# Side-chain changes in a minibinder for a Stenotrophomonas toxin domain

The target is a Novel toxin 15 domain-containing protein from Stenotrophomonas, possibly just one domain of it: MHCTRLCFSTQKLPPSKHAELDRQLAGQQQGLNALTVQEYLSARSGFDPAGRDPNVARRARASWRDKLTRERNQSLREAGCDATVAQDRAEAYASRKMRGLHALHNPDRIAGGHDVISDFGDGQVNSTIGRQWNVARRGELSRVQQLDSAARCVPEHIRAHIRMNGLLTRDA

The starting design is a minibinder of 77 residues: DENKLYLIVIDIEKNPGKFTPEKQKELEAQWKANGVPVVGGVSEDKKYAVYVVKKKTVDELKAEGFKIEAVPFPKAQ

Modelled complex:
Amino acid sequence: MHCTRLCFSTQKLPPSKHAELDRQLAGQQQGLNALTVQEYLSARSGFDPAGRDPNVARRARASWRDKLTRERNQSLREAGCDATVAQDRAEAYASRKMRGLHALHNPDRIAGGHDVISDFGDGQVNSTIGRQWNVARRGELSRVQQLDSAARCVPEHIRAHIRMNGLLTRDA
Amino acid sequence: DENKLYLIVIDIEKNPGKFTPEKQKELEAQWKANGVPVVGGVSEDKKYAVYVVKKKTVDELKAEGFKIEAVPFPKAQ
Repeated sequence: MHCTRLCFSTQKLPPSKHAELDRQLAGQQQGLNALTVQEYLSARSGFDPAGRDPNVARRARASWRDKLTRERNQSLREAGCDATVAQDRAEAYASRKMRGLHALHNPDRIAGGHDVISDFGDGQVNSTIGRQWNVARRGELSRVQQLDSAARCVPEHIRAHIRMNGLLTRDA
Repeated sequence: DENKLYLIVIDIEKNPGKFTPEKQKELEAQWKANGVPVVGGVSEDKKYAVYVVKKKTVDELKAEGFKIEAVPFPKAQ
């Protein structure tokens, strides 16, 4: 499938968050491009803004916290930290880390993503991407409408055989 | 319009012996040499080759005897 180039604005993000924006856009790009055109169009037509299951996010968050705890514990133990101290420090570290992290969909559900949590990342960046997907200026297609237009160019009989091909970048 | 873009579909089964891996490499190299970014490729199941090309390329493929499906493709905004 042809490449659809989508540029996201950084106007409301501090420059210190541009690297995290690049990381989250790359994740959304990868998830989008893992969808067939048929899967994308089906998800778009069935999209419900209220259709997210909070238990999915809750379970993913608990699992991510446990992963961070185990990884930090292992690193501290390898550095010679006492086992009890390593566990206490790892739990405190994971708690602090999780306070700054939001569950991510890759891509966002409005852009064809399933209700599956694939990553965690900065909440301000996540919100900045999310609100830009379906914003259109006068006479212009929104970012999701551009993806829809490109997907609809693909003849129906081959849509299940062809993947989406989005390129998600930021401005300056 | 010579710069108008088309999405083309080559059904590989309907073009027996014509769209081989060797031919794919040859066509893509020709397009790259002409300064046109290669946009597309063969599907994972190897049933279809899908590209975005100019009208000239559509006409050339038809003249070589390829059975292709071509639809207008909008340029990026």

The site lies mostly on target loops. Binder strand residues V9, Y48 and V50 cover target P155, I158, H161 and I162, while binder F73 and P74 meet C153 on a target helix. Binder V39, V52 and F73 touch target H2. Binder E44 forms a salt bridge with target R163, and binder D45 and E69 hydrogen-bond to target H161 and H157, respectively.

All structures and binding effects described here come from computation rather than measurement. Each mutant is made from, and compared with, the best design so far, called the template. Changes are always in the binder.

1. What do V50M and Q77E do to the starting design?

Prediction: Computed binding goes down. V50, on the second strand, rests against target I162, and the longer methionine also reaches target M1, V154 and I158. Loop residue 77 goes from having no steady partner to grazing target E140. Methionine's flexibility or the meeting of two negative charges could be costly, but the contacts do not settle the cause.

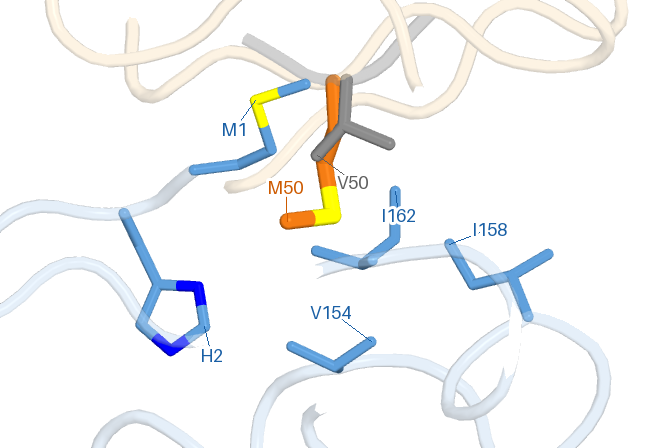
V50M beside target M1, V154, I158 and I162, with the old side chain gray, the new one orange and target residues blue. Here and below, any dashes link polar atoms that lie close in one sampled model; the discussion ignores those that don't recur across predictions.

2. How does a mutant with L7Y and V9A, both on the first strand, compare?

Prediction: It is far inferior by the score. In the template, L7 brushes target C153, V154 and P155, and V9 sits against target P155 and I158. The mutant cannot be placed reliably, so its contacts are unknown. Alanine may leave this nonpolar patch uncovered, tyrosine may crowd it, or both.

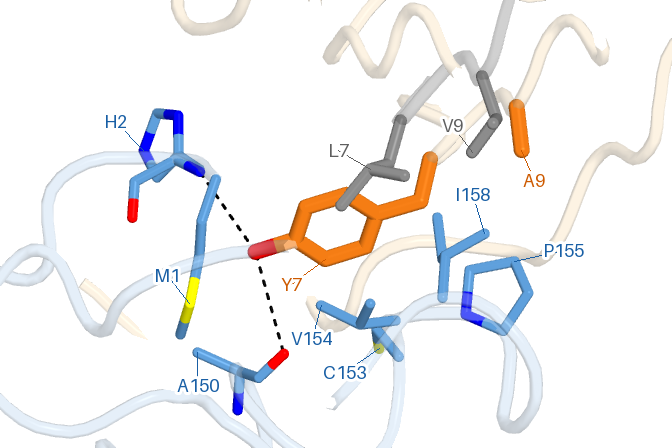
L7Y and V9A with target C153, V154, P155 and I158.

3. What follows from Y48A together with P72I?

Prediction: The mutant underperforms in silico. Y48, on the second strand, lies against target I158 and H161, whereas P72, on the third, only skims target C153. No dependable arrangement emerges for the mutant. Loss of the broad aromatic surface is a plausible cause, though replacing proline could also loosen the backbone.

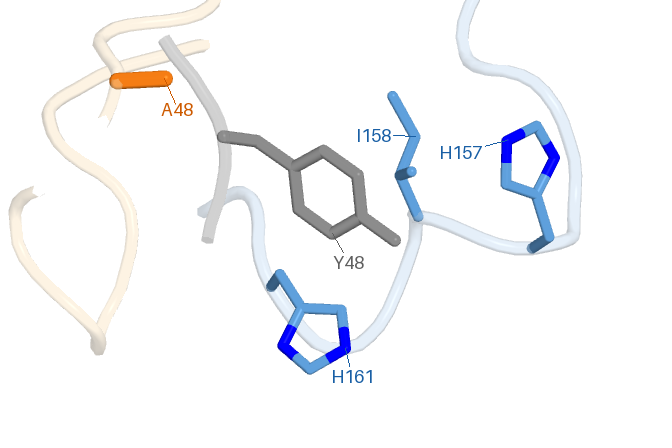
Y48A with target H157, I158 and H161.

4. How does the template respond to N3D, E60K and F73Y?

Prediction: Computed binding is about the same, and the template stays. Positions 3 and 60 have no steady target contact before or after. Loop residue F73 touches target H2 and C153, while tyrosine touches target A150 and C153. Either aromatic ring appears able to cover the cysteine.

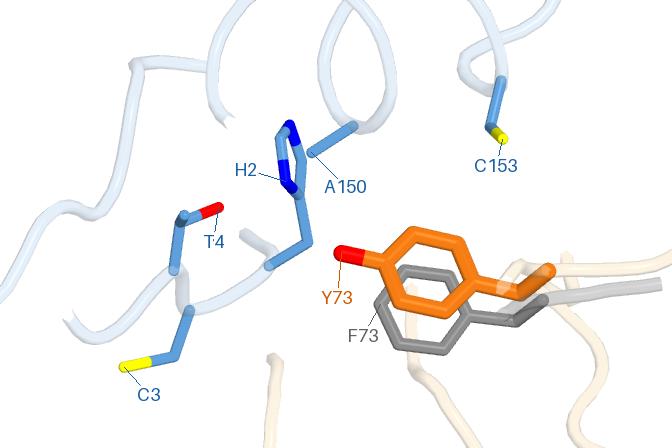
F73Y with target H2, A150 and C153.

5. What is the effect of E44F, E69D and F73N?

Prediction: This mutant is expected to bind more weakly. Phenylalanine at loop position 44 lies against target T36, H161 and R163 but cannot keep the salt bridge. The shorter D69 only grazes target H157, losing that hydrogen bond and the contact with target P155. N73 gives up target C153, and binder V52 leaves target H2. The added nonpolar surface apparently cannot repay these combined losses.

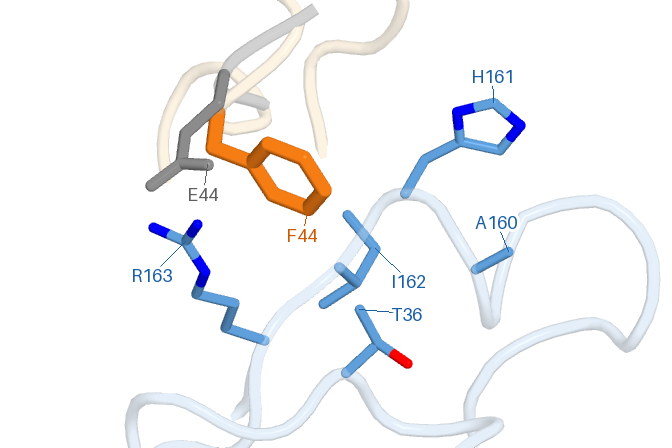
E44F with target T36, H161 and R163.

6. Where do E44P, K47F and Y48W leave the design?

Prediction: It is inferior to the template by the score. W48 keeps tyrosine's partners, target I158 and H161, and adds target H157. However, P44 loses the salt bridge to target R163, and F47 lacks even lysine's light touch on target H161. The missing charge pair may outweigh anything the larger ring offers.

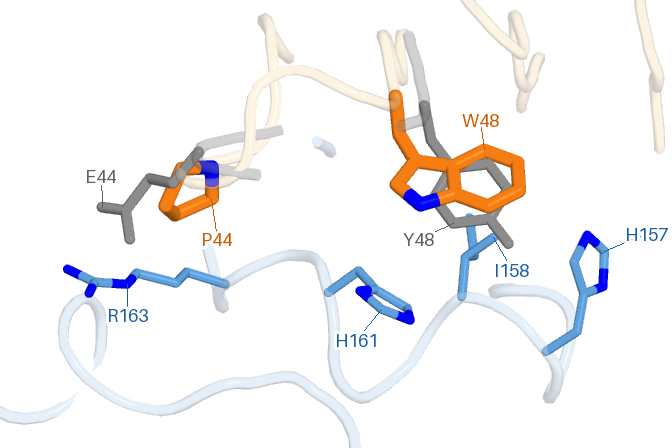
Y48W and E44P with target H157, I158, H161 and R163.

7. What happens with the loop changes S43D and K47R?

Prediction: The mutant performs about equally in silico and is not adopted. D43 settles against target H161, which serine only brushed, while R47 finds no steady partner. Binder V39 and F73 gain contacts with target M1 and C3, but binder E44, D45 and V52 lose packing against target R163, H161 and H2, respectively. Gains and losses seem to cancel.

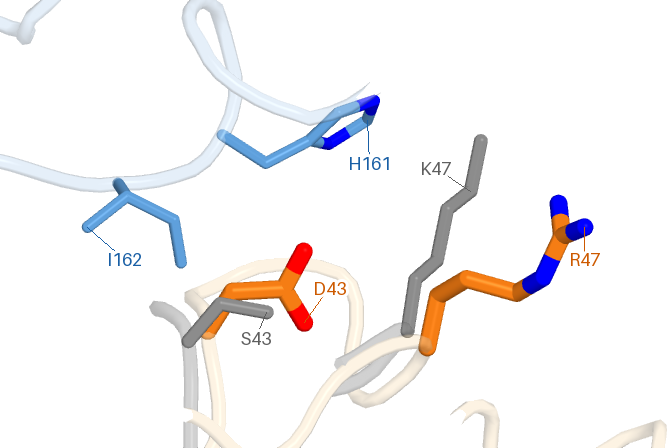
S43D and K47R with target H161 and I162.

8. How do L7N, K47Y and P74N fare together?

Prediction: Computed binding drops sharply. In the template, L7 lightly touches target C153 through P155, P74 rests on target C153, and K47 grazes target H161. The mutant has no trustworthy placement. Two polar amides may be poor substitutes for hydrocarbon beside this nonpolar stretch, although no one change is isolated.

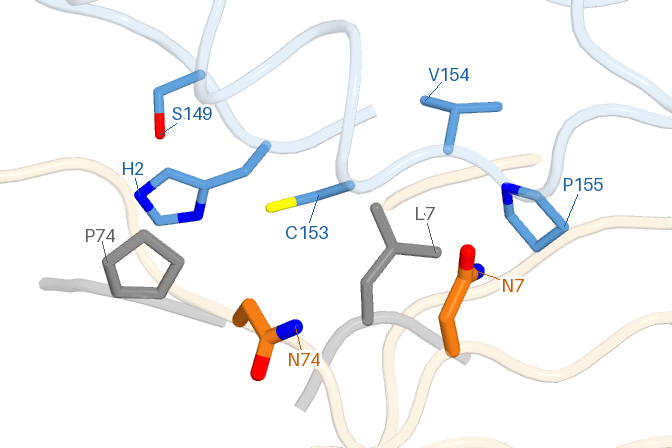
L7N and P74N with target C153, V154 and P155.

9. What results from V9G, E44I and Y48L?

Prediction: Much weaker binding is predicted. The changes remove the valine side chain lying on target P155 and I158, the charge paired with target R163, and the ring against target I158 and H161. Glycine may also destabilize the first strand. The mutant's position is too uncertain to show which loss matters most.

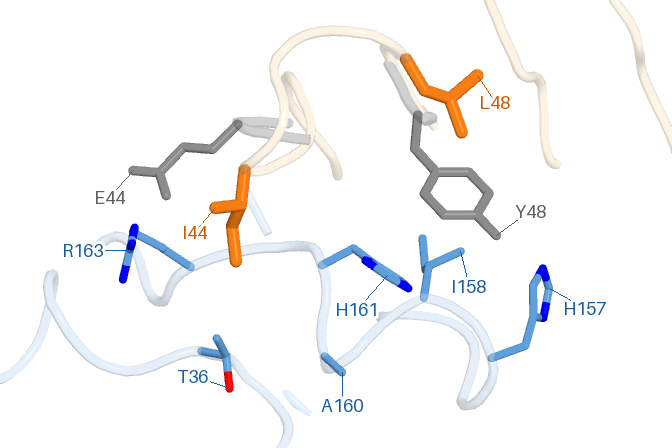
E44I and Y48L with target I158, H161 and R163.

10. What if L7N is paired with F73Y?

Prediction: The mutant underperforms badly in silico. Its binding geometry is unresolved, but F73Y is tolerated in mutant 4, so suspicion falls on L7N. Although L7 only skims target C153, V154 and P155, its hydrophobic side chain may be needed there or within the binder's own fold. A light contact does not make a residue dispensable.

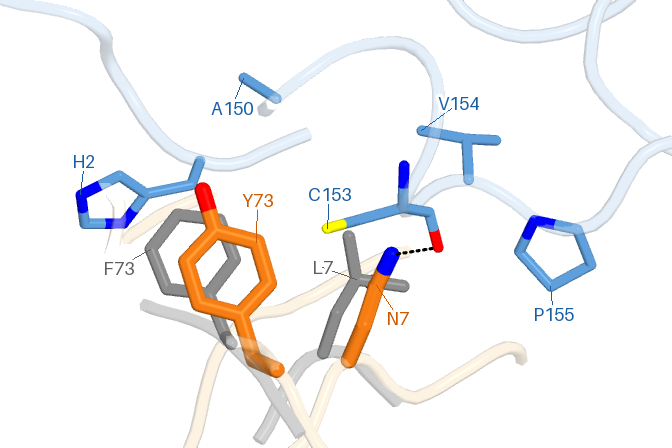
F73Y and L7N with target A150, C153, V154 and P155.

11. How does the combination of E69R and K75L compare?

Prediction: It is far superior by the score and becomes the template. R69 keeps the contact with target P155 but loses the hydrogen bond to target H157. Loop residue K75 had no steady partner, whereas leucine lies against target R5 and Q146, plausibly using the hydrocarbon portions of those polar side chains.

The binder also shifts. Its V38 now meets L147 and A150 on the target helix and forms a backbone-to-backbone hydrogen bond with target N165, while binder V39, E44 and D45 lose packing against target H2, R163 and H161. The new seating may explain the gain, but neither change is tested alone.

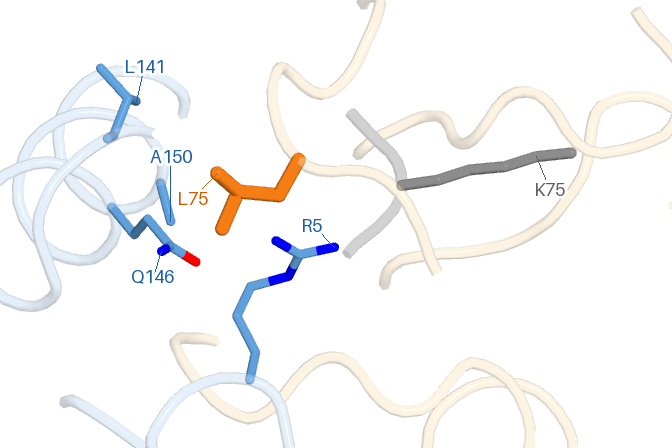
K75L with target R5, L141, Q146 and A150.

12. What do L75V and A76L do to this template?

Prediction: Computed binding falls. The shorter V75 loses leucine's contacts with target R5 and Q146. L76 merely brushes target Q146 and A150, without the backbone hydrogen bond that A76 made to target R5. Binder P74 also leaves target S149, although binder V39 gains target V37. This loop seems sensitive to exactly where its bulk is placed.

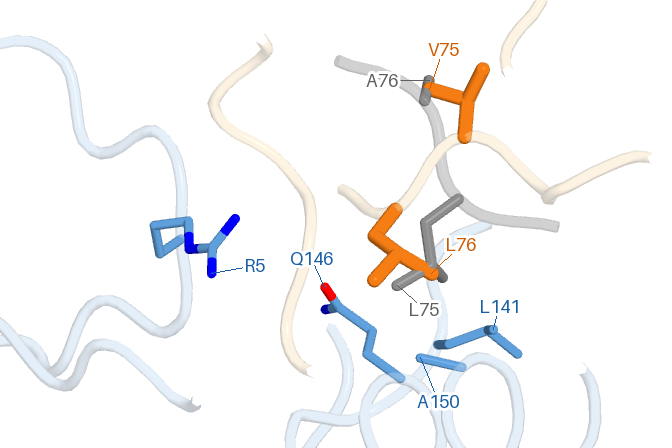
L75V and A76L with target R5, Q146 and A150.

13. What is the outcome of L7I, Y48W and P74Q?

Prediction: The mutant is predicted to bind far more weakly. In the current template, L7 sits against target C153 and V154, Y48 against target I158, and P74 against target S149 and C153. No reliable complex shows what replaces these contacts. Altered branching, a larger ring and the loss of proline's rigidity could each spoil the fit.

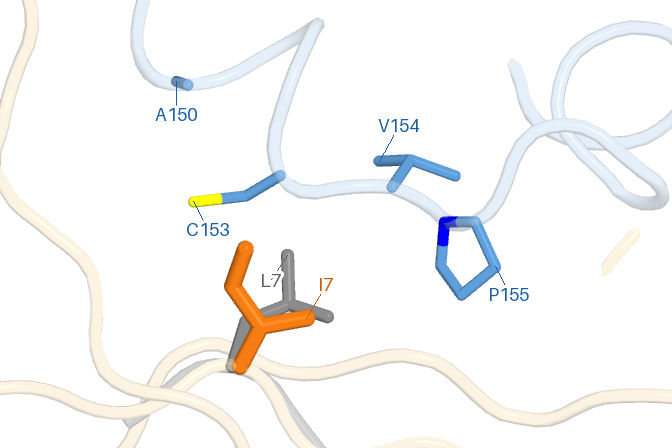
L7I, overlaid on the template's pose, with target A150, C153, V154 and P155.

14. How do the loop changes V38Y and A76W fare?

Prediction: The pair is inferior by the score. Y38 retains valine's contacts with target L147, A150 and N165, adding target L6 and a hydrogen bond to target Q146. W76 meets target L141 and Q146 but loses the backbone bond to target R5. Elsewhere, binder V39 gains target V37 and A151, and binder F73 leaves target C153. Given these gains, the contacts do not readily explain the result, though the two losses may contribute.

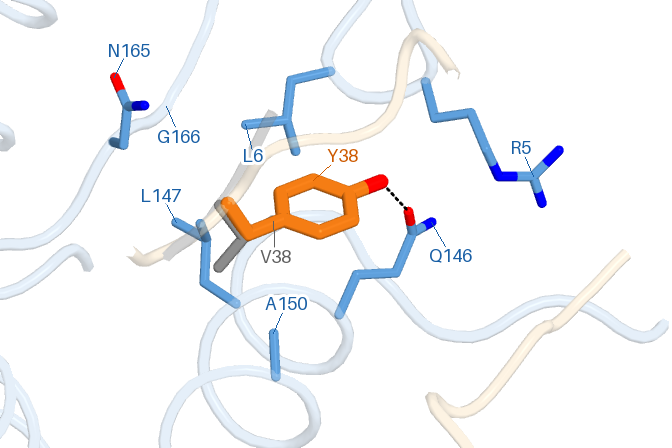
V38Y with target L6, Q146, L147, A150 and N165.

15. What comes of W31M, V38P and R69E?

Prediction: Computed binding goes up, and all three changes enter the template. M31, on the first helix, only grazes target N165, where tryptophan made fuller contact. P38 preserves valine's packing against target L147 and A150 and its backbone bond to target N165. E69 trades contact with target P155 for its original hydrogen bond to target H157.

Nearby, the backbones of binder N34 and G35 gain hydrogen bonds to target R5, and binder V36 meets target L167, while binder E44 loses a backbone bond to target H161. Proline may stiffen the loop in a useful shape, and the smaller residue 31 may let it settle, but the contributions cannot be separated.

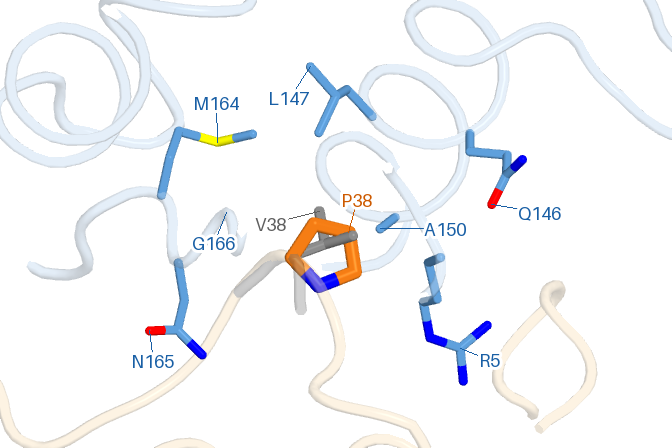
V38P with target R5, L147, A150 and N165.

16. How does the design respond to V9W, V36E and P38T?

Prediction: It underperforms by a wide margin in silico. All three template residues have nonpolar partners: target P155 and I158 for V9, target L167 for V36, and target L147 and A150 for P38. With no credible placement for the mutant, crowding by tryptophan, a charge beside leucine and a looser loop all remain possible causes.

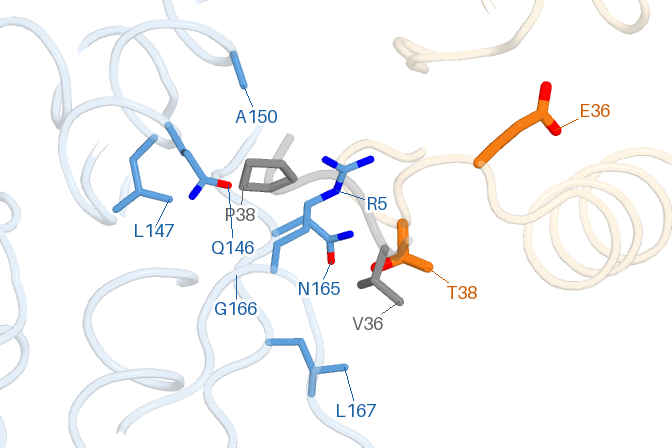
P38T and V36E, overlaid on the template's pose, with target L147, A150, N165 and L167.

17. What is the effect of V39A with E69Y?

Prediction: Computed binding goes down steeply. Loop residue V39 now nestles among target A150, V154 and M164, and E69 hydrogen-bonds to target H157. Alanine may underfill that hydrophobic cluster, and tyrosine may not reproduce glutamate's bond. Both are inferences from the template, since the mutant's own contacts are uncertain.

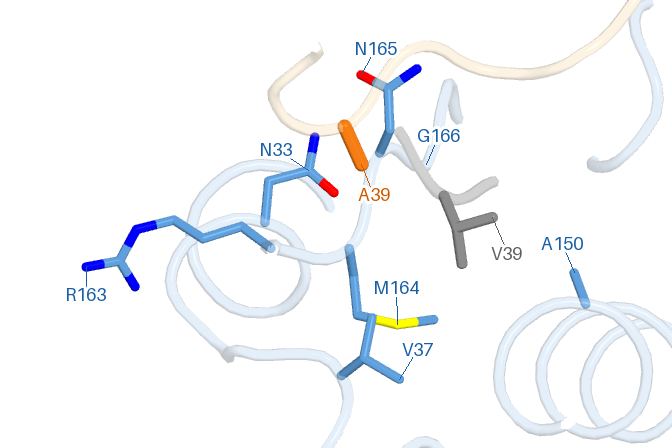
V39A, overlaid on the template's pose, with target V37, A150 and M164.

18. What happens when M31N accompanies G41W?

Prediction: The mutant is far inferior by the score. N31 loses methionine's faint contact with target N165. Loop residue G41 only brushed target I162, whereas tryptophan spreads across target M1, I162, R163 and N165. The binder shifts, and although its L75 gains target T4, its L7 leaves target C153 and V154 and its N34 loses the bond to target R5. The large ring may be wedging the partners out of register.

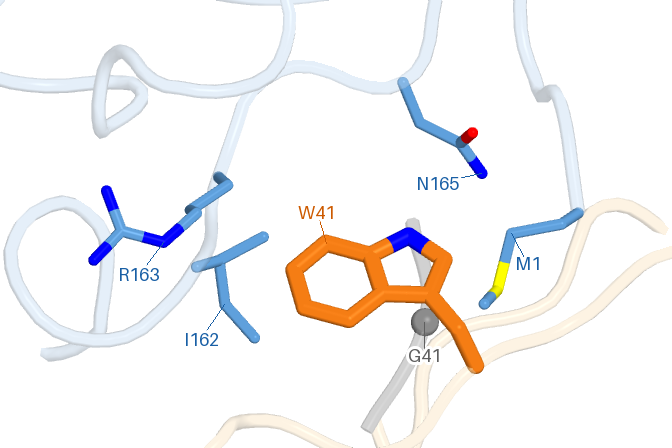
G41W with target M1, I162, R163 and N165.

The best design overall is mutant 15, which is predicted to bind far more tightly than the start and has a confidently modelled interface. It carries W31M, V38P and K75L, with position 69 back at glutamate.

Its sequence is: DENKLYLIVIDIEKNPGKFTPEKQKELEAQMKANGVPPVGGVSEDKKYAVYVVKKKTVDELKAEGFKIEAVPFPLAQ

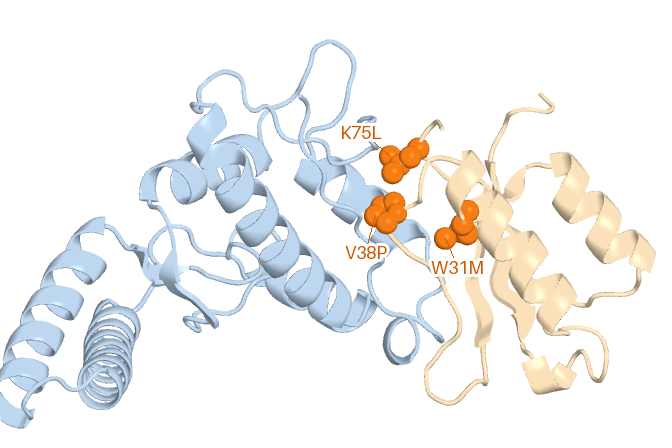
The whole final complex, with the target pale blue, the binder pale orange and side chains that differ from the start as orange spheres.

For this target, the predictions favor closely fitted nonpolar side chains along its helix and the following loop. Binder L7 and V9 cover target C153, V154, P155 and I158, while binder V36, P38 and V39 cover target L147, A150, V154, M164 and L167. They also favor keeping binder Y48 and V50 against target I158, H161 and I162, an aromatic ring at 73 and proline at 74 beside target C153, and leucine at 75 reaching target Q146.

Around that surface, the favored polar links join binder E44, D45 and E69 to target R163, H161 and H157, and the binder backbone to target R5 and N165. Since the changes come in groups, individual preferences remain inferences. Still, the predictions argue against polar residues at binder positions 7 and 74, shrinking 9, 39, 48 or 75, removing the charge at 44, and adding bulky rings at 38, 41 or 76, even when those rings touch more of the target.